The target was the KH domain of the Drosophila melanogaster ankyrin repeat and KH domain-containing protein Mask. Its site comprised a glycine-rich loop and the neighboring helices and strands. All structures and effects on binding described here were computed, not measured.

Target sequence: MTCKKVQVPVNAISRVIGRGGSNINAIRATTGAHIEVEKQGKNQSERCITIKGLTDATKQAHMLI

Starting antibody Fv: VH: QVQLVQSGAEVKKPGASVKVSCRASGYTIKNSLISWVRQAPGQGLEWMGWITHYYEVTDYSQKLQGRVTMTTDTSTNTVYMELRTLQSDDTAVYYCAREPIATGPGSDPGGMEVWGQGTTVTVSS VL: DVVMTQSPLSLPVTLGQPASISCRSSQSLVRPLLPTSVNWFQQGPGQSPRRLIYKVSNRASGVPDRFSGSGSGTDFTLKISRVEAEDVGVYYCMQDTFTPYTFGGGTKVEIK

Predicted structure:
């Protein structure tokens, strides 16, 4: 089991999440990884995404992000 | 019953701003994607962007980037669209449209399920 | 940006007869993880648009079964099997597969 934290620029986060969450849900389904999009912090230029699961699942999810 | 009720018609001068409200009933905006679409007189439909409160994410049409801001007020279940630096070619009917956010794998609710009644914005000297 | 080209621009029809509207995208709307998303709307005079079809072929709630959508890749079609008087108005396709989302130019359906 691994845990990865990925920082995504705020100008790119909409593509990662997709319309209504559609893209992030597709990544969850394809990889089996647990993916959490953390709340936007004050004065942050990046948004944090936490990926948990088996090593191959977290690797694949990270690449698809 | 899901409804989107928009604020009333606006007349503005060039250079001003307009802020249109879109109040939802029957569903919460917390779990909604709200799109804004405008239609100039006698013309087709133009996508302006969307806001998803749950993810705290907006996506604006590149044509309008820098002039448009969309915000939510969950206490009144209302979404706002503000368009700044108005010109005459911004004269249009402005619509909000809603869909629920995607809830699981393979779930995609499709765009713009329910529409507001429209808000006429006229920009003239 | 994806350009959606609708044809015909104007479609006079006889009540009870079929109607077909075409929408073509400037690039393929196939994507790796998600299905193609193309929607169809009807707008009556002085009214807000109403969604008829979503994700190419899914009929929206409350839409009569005389409406159907089909297509893939770059070619998409809305069909009305038997036109009724309430079907008049302007029909728009829209792709929301790729941002920015784009509408076709519209097809005016009228009874001749």
């Amino acid at each position: 089991m691994t845990c990865k934290k990925v920082q995504v620029p705020v100008n790119a986060i909409s593509r990662v999440i997709g319309r209504g969450g559609s893209n992030i849900n597709a990544i969850r389904a394809t990889t089996g990884a647990h993916i959490e999009v953390e709340k936007q912090g004050k004065n942050q230029s990046e948004r944090c995404i936490t990926i948990k699961g088996l090593t191959d699942a977290t690797k694949q999810a990270h690449m698809l992000i | 019953q899901v409804q989107l009720v928009q604020s009333g018609a606006e007349v503005k001068k060039p250079g001003a701003s307009v802020k249109v409200s879109c109040r939802a009933s029957g569903y919460t905006i917390k779990n909604s994607l709200i799109s804004w679409v405008r239609q100039a007189p006698g013309q087709g439909l133009e996508w302006m962007g969307w806001i998803t409160h749950y993810y705290e994410v907006t996506d604006y049409s590149q044509k309008l980037q820098g002039r448009v801001t969309m915000t939510t007020d969950t206490s009144t279940n209302t979404v706002y669209m503000e368009l700044r630096t108005l010109q005459s070619d911004d004269t249009a009917v402005y619509y909000c449209a809603r869909e629920p956010i995607a809830t699981g794998p393979g779930s995609d609710p499709g765009g713009m399920e329910v529409w507001g009644q429209g808000t006429t914005v006229t920009v003239s000297s | 940006d994806v350009v959606m080209t609708q044809s015909p621009l104007s479609l006079p029809v006889t009540l009870g007869q079929p109607a077909s509207i075409s929408c073509r995208s400037s690039q393929s709307l196939v994507r790796p993880l998600l299905p193609t998303s193309v929607n169809w709307f009807q707008q009556g005079p002085g009214q807000s648009p109403r969604r008829l079809i979503y994700k190419v072929s899914n009929r929206a709630s409350g839409v009569p079964d005389r409406f159907s959508g089909s297509g893939s890749g770059t070619d998409f079609t809305l069909k009305i099997s038997r036109v009724e008087a309430e079907d008049v108005g302007v029909y728009y396709c829209m792709q929301d597969t790729f941002t920015p989302y784009t509408f076709g130019g519209g097809t005016k359906v009228e009874i001749k």

Numbering is sequential along each chain; binder residues are marked VH or VL, and unmarked residues are the target's. Initially, Arg19 in the loop formed salt bridges with VH Glu99, VH Asp108 and VL Asp96. CDR-H2 lay against Ile13, Ser14 and Ile17, while CDR-L1 covered the helix around Ala26.

## Round 1

VH G104N with VL D96I was disfavored by the calculation. The VH glycine had only grazed Asn25, whereas the VL aspartate had paired with Arg19. Losing that charge was a plausible cause, but the substitutions were not separated and the variant could not be placed reliably.

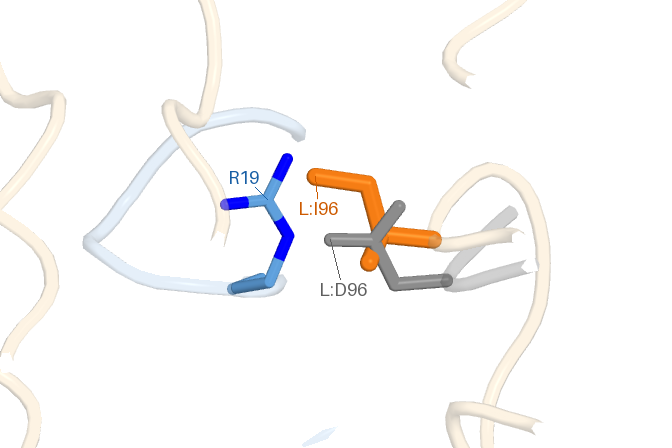
VL D96I beside Arg19, with the variant laid onto the earlier pose (old side chain gray, new orange, target residues blue). In every panel, a dashed line is a polar contact in that particular model; the text follows the consensus of the predictions, so the two can differ.

## Round 2

VH I101V/G104R/S107Y left predicted affinity about the same. The shorter valine drew back from Gly20, the arginine merely brushed Asn25 as glycine had, and neither residue at VH 107 engaged the target steadily. The starting design was retained.

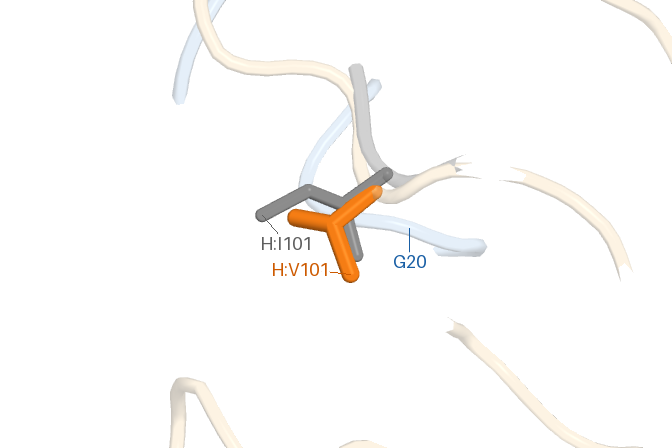
VH I101V beside Gly20.

## Round 3

With VH T52I/A102V/G104R, predicted affinity increased greatly, and this became the best design so far. VH Ile52 rested against Gly20, which threonine had scarcely reached. VH Val102 kept the backbone hydrogen bonds to Gly20 and Asn25 and added packing against Gly20 and Ser22. Elsewhere, VH Val57 reached Ile17 and VH Pro105 reached Asn25, while VH Ile101 loosened from Gly20.

Glycine leaves the backbone exposed, so somewhat larger nonpolar side chains probably fitted this loop more closely. VH Arg104 made no lasting contact, although no single substitution could be credited.

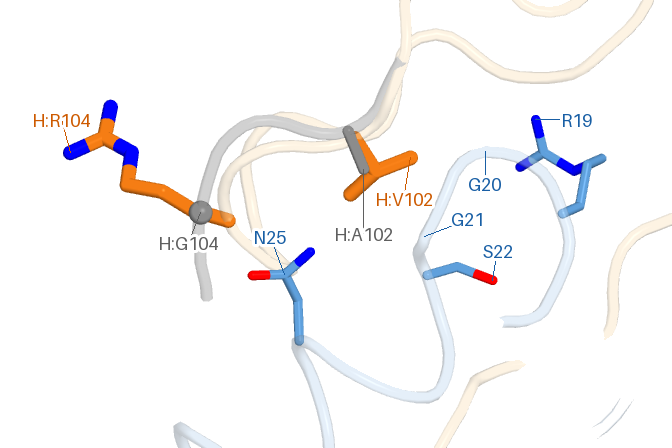
VH A102V/G104R with Arg19, Gly20, Gly21, Ser22 and Asn25.

## Round 4

The VH L33Q variant was predicted to bind more tightly and was carried forward. In CDR-H1, leucine had leaned on Arg19; glutamine instead met Gly20 and hydrogen-bonded to its backbone. Satisfying an exposed backbone group apparently outweighed packing lost elsewhere, including that of VH Tyr55 on Gly21 and VH Glu99 on Arg19.

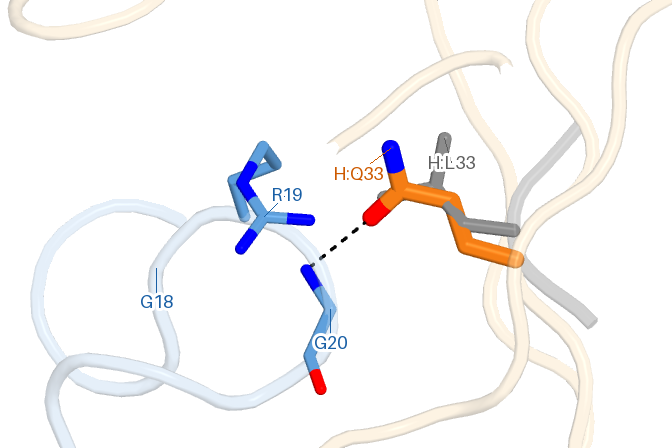
VH L33Q with Gly18, Arg19 and Gly20.

## Round 5

VH Y55H/D59Q/I101F was far less likely to bind, by the model, and gave no dependable structure. VH Tyr55 had packed against Ile17 and Val37 and hydrogen-bonded to Arg28, a span that the shorter histidine might not cover. Disturbing VH Asp59 at Ser14 or VH Ile101 at Gly20 could also have contributed.

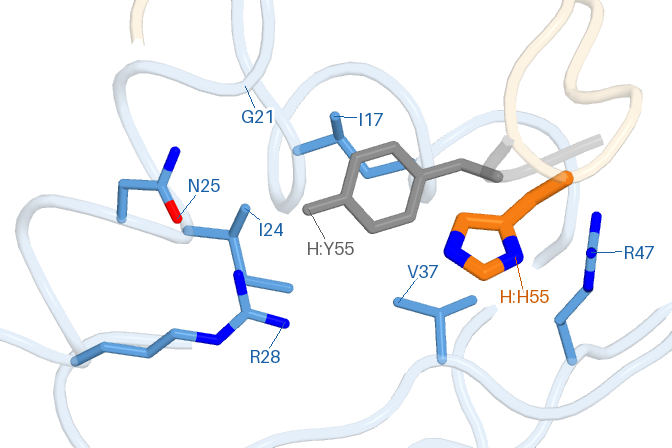
VH Y55H with nearby target residues, including Ile17, Arg28 and Val37.

## Round 6

Predicted affinity decreased with VH D108Y. This CDR-H3 aspartate had formed a salt bridge with Arg19; tyrosine hydrogen-bonded to the arginine and lay against it and Ser22, while VH Val102 lost its packing on Gly20 and Ser22. The neutral ring seemingly did not repay the lost charge and the disturbance nearby.

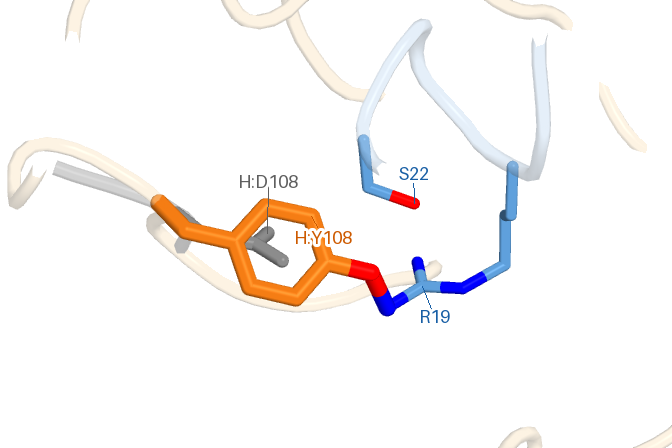
VH D108Y with Arg19 and Ser22.

## Round 7

VH Q33L/R104G, which restored the starting residues at both positions, was predicted to bind more weakly. Leucine returned to Arg19 and gave up the hydrogen bond to the Gly20 backbone, while VH 104 only skimmed Asn25 in either form. Together with round 4, this pointed to glutamine as the more important loss.

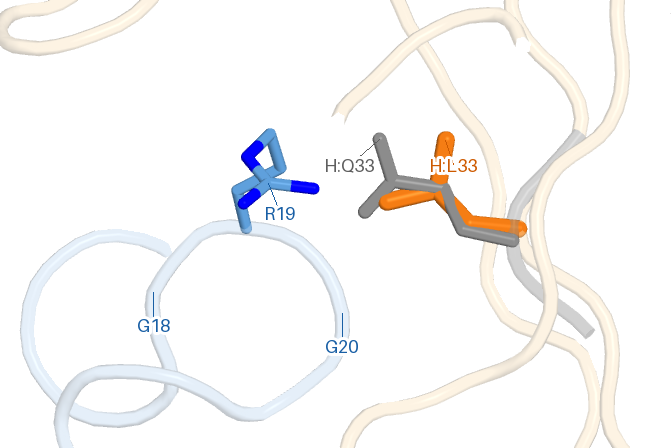
VH Q33L with Gly18, Arg19 and Gly20.

## Round 8

VH I52L/Y55S with VL D96Y was strongly disfavored by the calculation. The substitutions reshaped the side chain against Gly20, removed the ring against Ile17 and Val37, and took a charged partner from Arg19. Any of these might have mattered, and the complex was too uncertain to reveal new contacts.

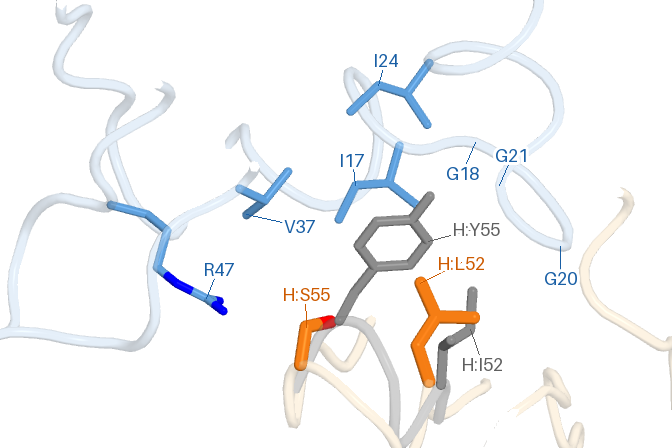
VH I52L/Y55S laid onto the earlier pose, with target residues including Ile17, Gly20 and Val37.

## Round 9

VH G111L lowered predicted affinity sharply. Both residues had only marginal contact with Arg19, so direct contacts did not explain the result. However, VH Gln33, VH Ile52 and VH Val102 all lost packing on Gly20, as new contacts formed with Gly18 and Arg19. Glycine may have permitted a CDR-H3 shape that leucine could not accommodate.

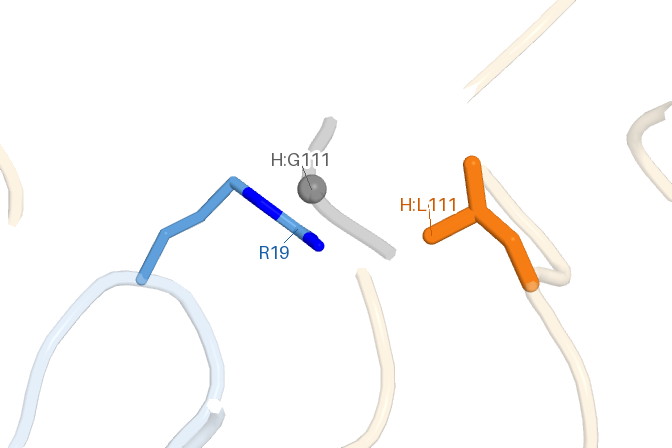
VH G111L beside Arg19, with the old binder laid onto the new pose.

## Round 10

VH Y55I with VL D96M was predicted to bind far more weakly. Isoleucine retained the Ile17 contact and the backbone hydrogen bond to Arg47, but reached neither Val37 nor Arg28. Methionine lay along Arg19 without a salt bridge. Nonpolar contact thus appeared insufficient at one or both positions.

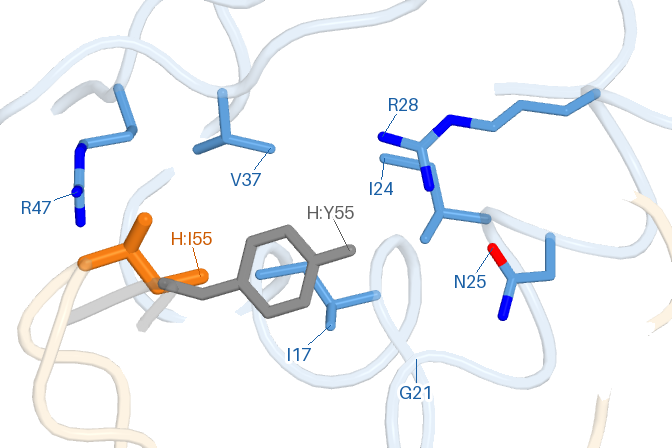
VH Y55I with target residues including Ile17, Arg28, Val37 and Arg47.

## Round 11

VH P100T/I101V was favored by the calculation and became the best design so far. Threonine lightly touched Gly20, where proline had made no steady contact, and valine preserved the packing on that glycine. VH Glu99 regained packing on Arg19 and VH Pro105 reached Arg28, although VH Gln33 and VH Val102 lost packing on Gly20, and the latter also its backbone hydrogen bond there.

The contacts did not clearly explain the gain. Removing the rigid proline may have let CDR-H3 settle differently, but that substitution was not tested alone.

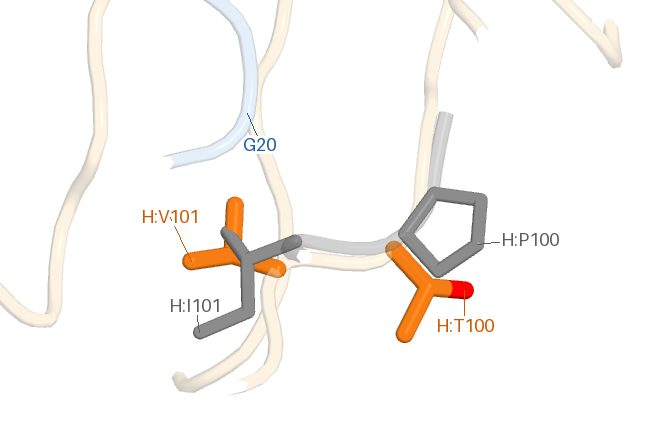
VH P100T/I101V beside Gly20.

## Round 12

VH Q33L/D59W/P105N made binding much less likely, by the model, and no reliable arrangement emerged. It removed the amide bonded to the Gly20 backbone, put a bulky ring at the position facing Ser14, and replaced the proline against Arg28 and Ala29. Leucine had already proved less favorable at VH 33, but its share here was unknown.

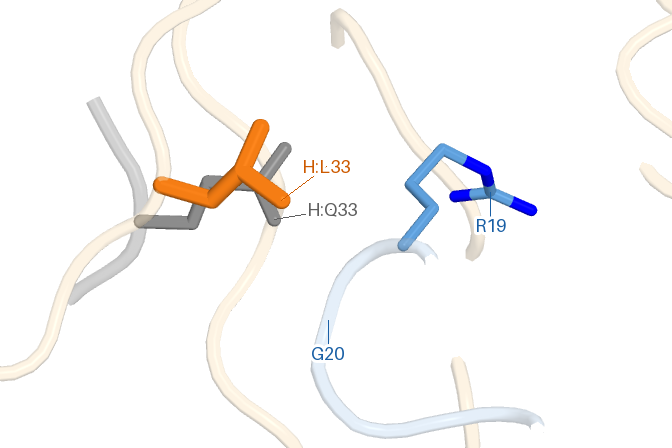
VH Q33L with Arg19 and Gly20.

## Round 13

With VH Y55K/G110N, predicted affinity fell steeply, and the binder's placement was uncertain. Lysine removed the ring against Ile17 and Val37 and could have brought positive charge near Arg28 and Arg47. Asparagine replaced a glycine at the edge of Arg19, possibly restricting CDR-H3.

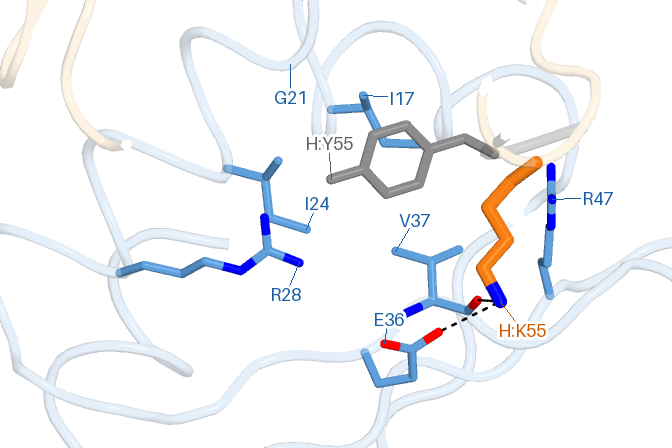
VH Y55K with target residues including Ile17, Arg28, Glu36 and Arg47.

## Round 14

VH H53D/V101I/P105R was predicted to bind more weakly. VH 53 had no stable contact before or after, and VH 101 stayed against Gly20. The clearest loss was at VH 105, where arginine abandoned proline's contacts with Arg28 and Ala29, perhaps through charge repulsion. VH Val102 also exchanged its backbone hydrogen bond to Asn25 for one to Gly20.

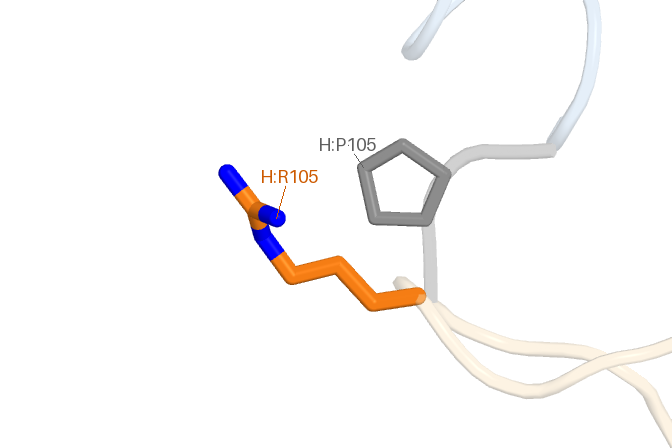
VH P105R, with the old binder laid onto the new pose and no target residue close enough to draw.

## Round 15

VH W50M/S107G was neither favored nor disfavored by the calculation and was not kept. Tryptophan had covered Ser14, Gly18 and Arg19, whereas methionine hardly reached Ser14. Glycine preserved the backbone hydrogen bond to Asn25, which needed no side chain. New hydrogen bonds from VH Asp59 to Ser14 and VH Val102 to Gly20 may have offset the lost packing.

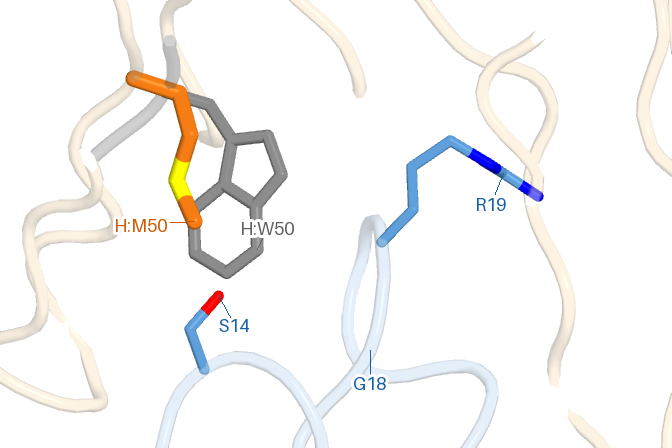
VH W50M with Ser14, Gly18 and Arg19.

## Round 16

VH Y55P/G110D/G111F was heavily disfavored by the calculation and yielded no trustworthy complex. Proline lacked the aromatic ring and hydroxyl that had engaged Ile17, Val37 and Arg28, and might have distorted the backbone bonded to Arg47. Both glycines bordering Arg19 also gained side chains, plausibly crowding CDR-H3.

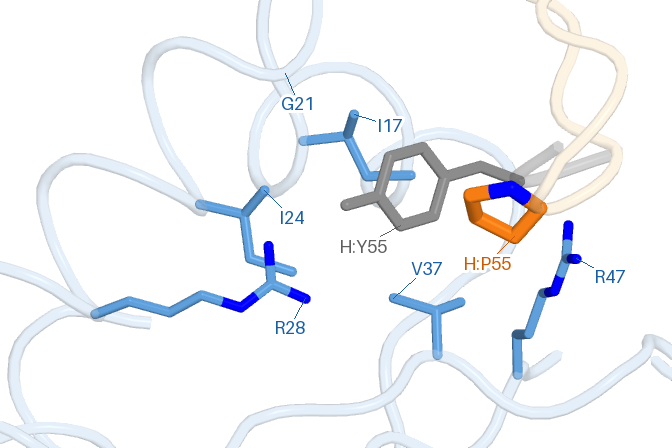
VH Y55P with target residues including Ile17, Arg28, Val37 and Arg47.

## The final design and the target's preferences

The best design came from round 11. It carried VH L33Q/T52I/P100T/I101V/A102V/G104R with VL unchanged, had a confidently modelled interface, and was predicted to bind far more tightly than the start.

Final design: VH: QVQLVQSGAEVKKPGASVKVSCRASGYTIKNSQISWVRQAPGQGLEWMGWIIHYYEVTDYSQKLQGRVTMTTDTSTNTVYMELRTLQSDDTAVYYCARETVVTRPGSDPGGMEVWGQGTTVTVSS VL: DVVMTQSPLSLPVTLGQPASISCRSSQSLVRPLLPTSVNWFQQGPGQSPRRLIYKVSNRASGVPDRFSGSGSGTDFTLKISRVEAEDVGVYYCMQDTFTPYTFGGGTKVEIK

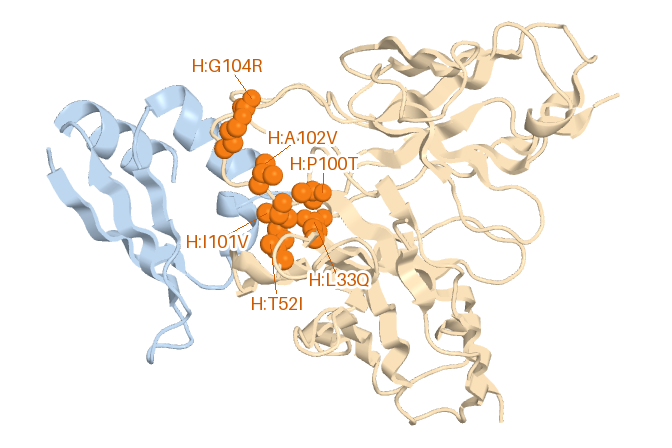
The final complex, with the target pale blue, the binder pale orange and side chains that differ from the start as orange spheres.

The predictions favored surrounding Arg19 with acidic side chains, at VH 99, VH 108 and VL 96, although only VH 108 was tested alone. Around Gly20, they favored a backbone-binding glutamine at VH 33 and, within combined substitutions, branched nonpolar residues at VH 52, 101 and 102, with threonine at VH 100. Tyrosine at VH 55 suited the mixed surface of Ile17, Val37 and Arg28; every variant replacing it fared far worse, though each carried other changes. VH Pro105 and the untested VL Leu33 and VL Leu34 covered the adjoining helix.

The predictions argued against neutralizing the acids around Arg19, adding bulk at VH Gly111 and, less certainly, placing positive charge near Arg28. Extensive contact did not by itself mark a position as essential: VH Trp50 was replaceable in the combination tried, whereas VH Gly111, which scarcely met the target, did not tolerate leucine.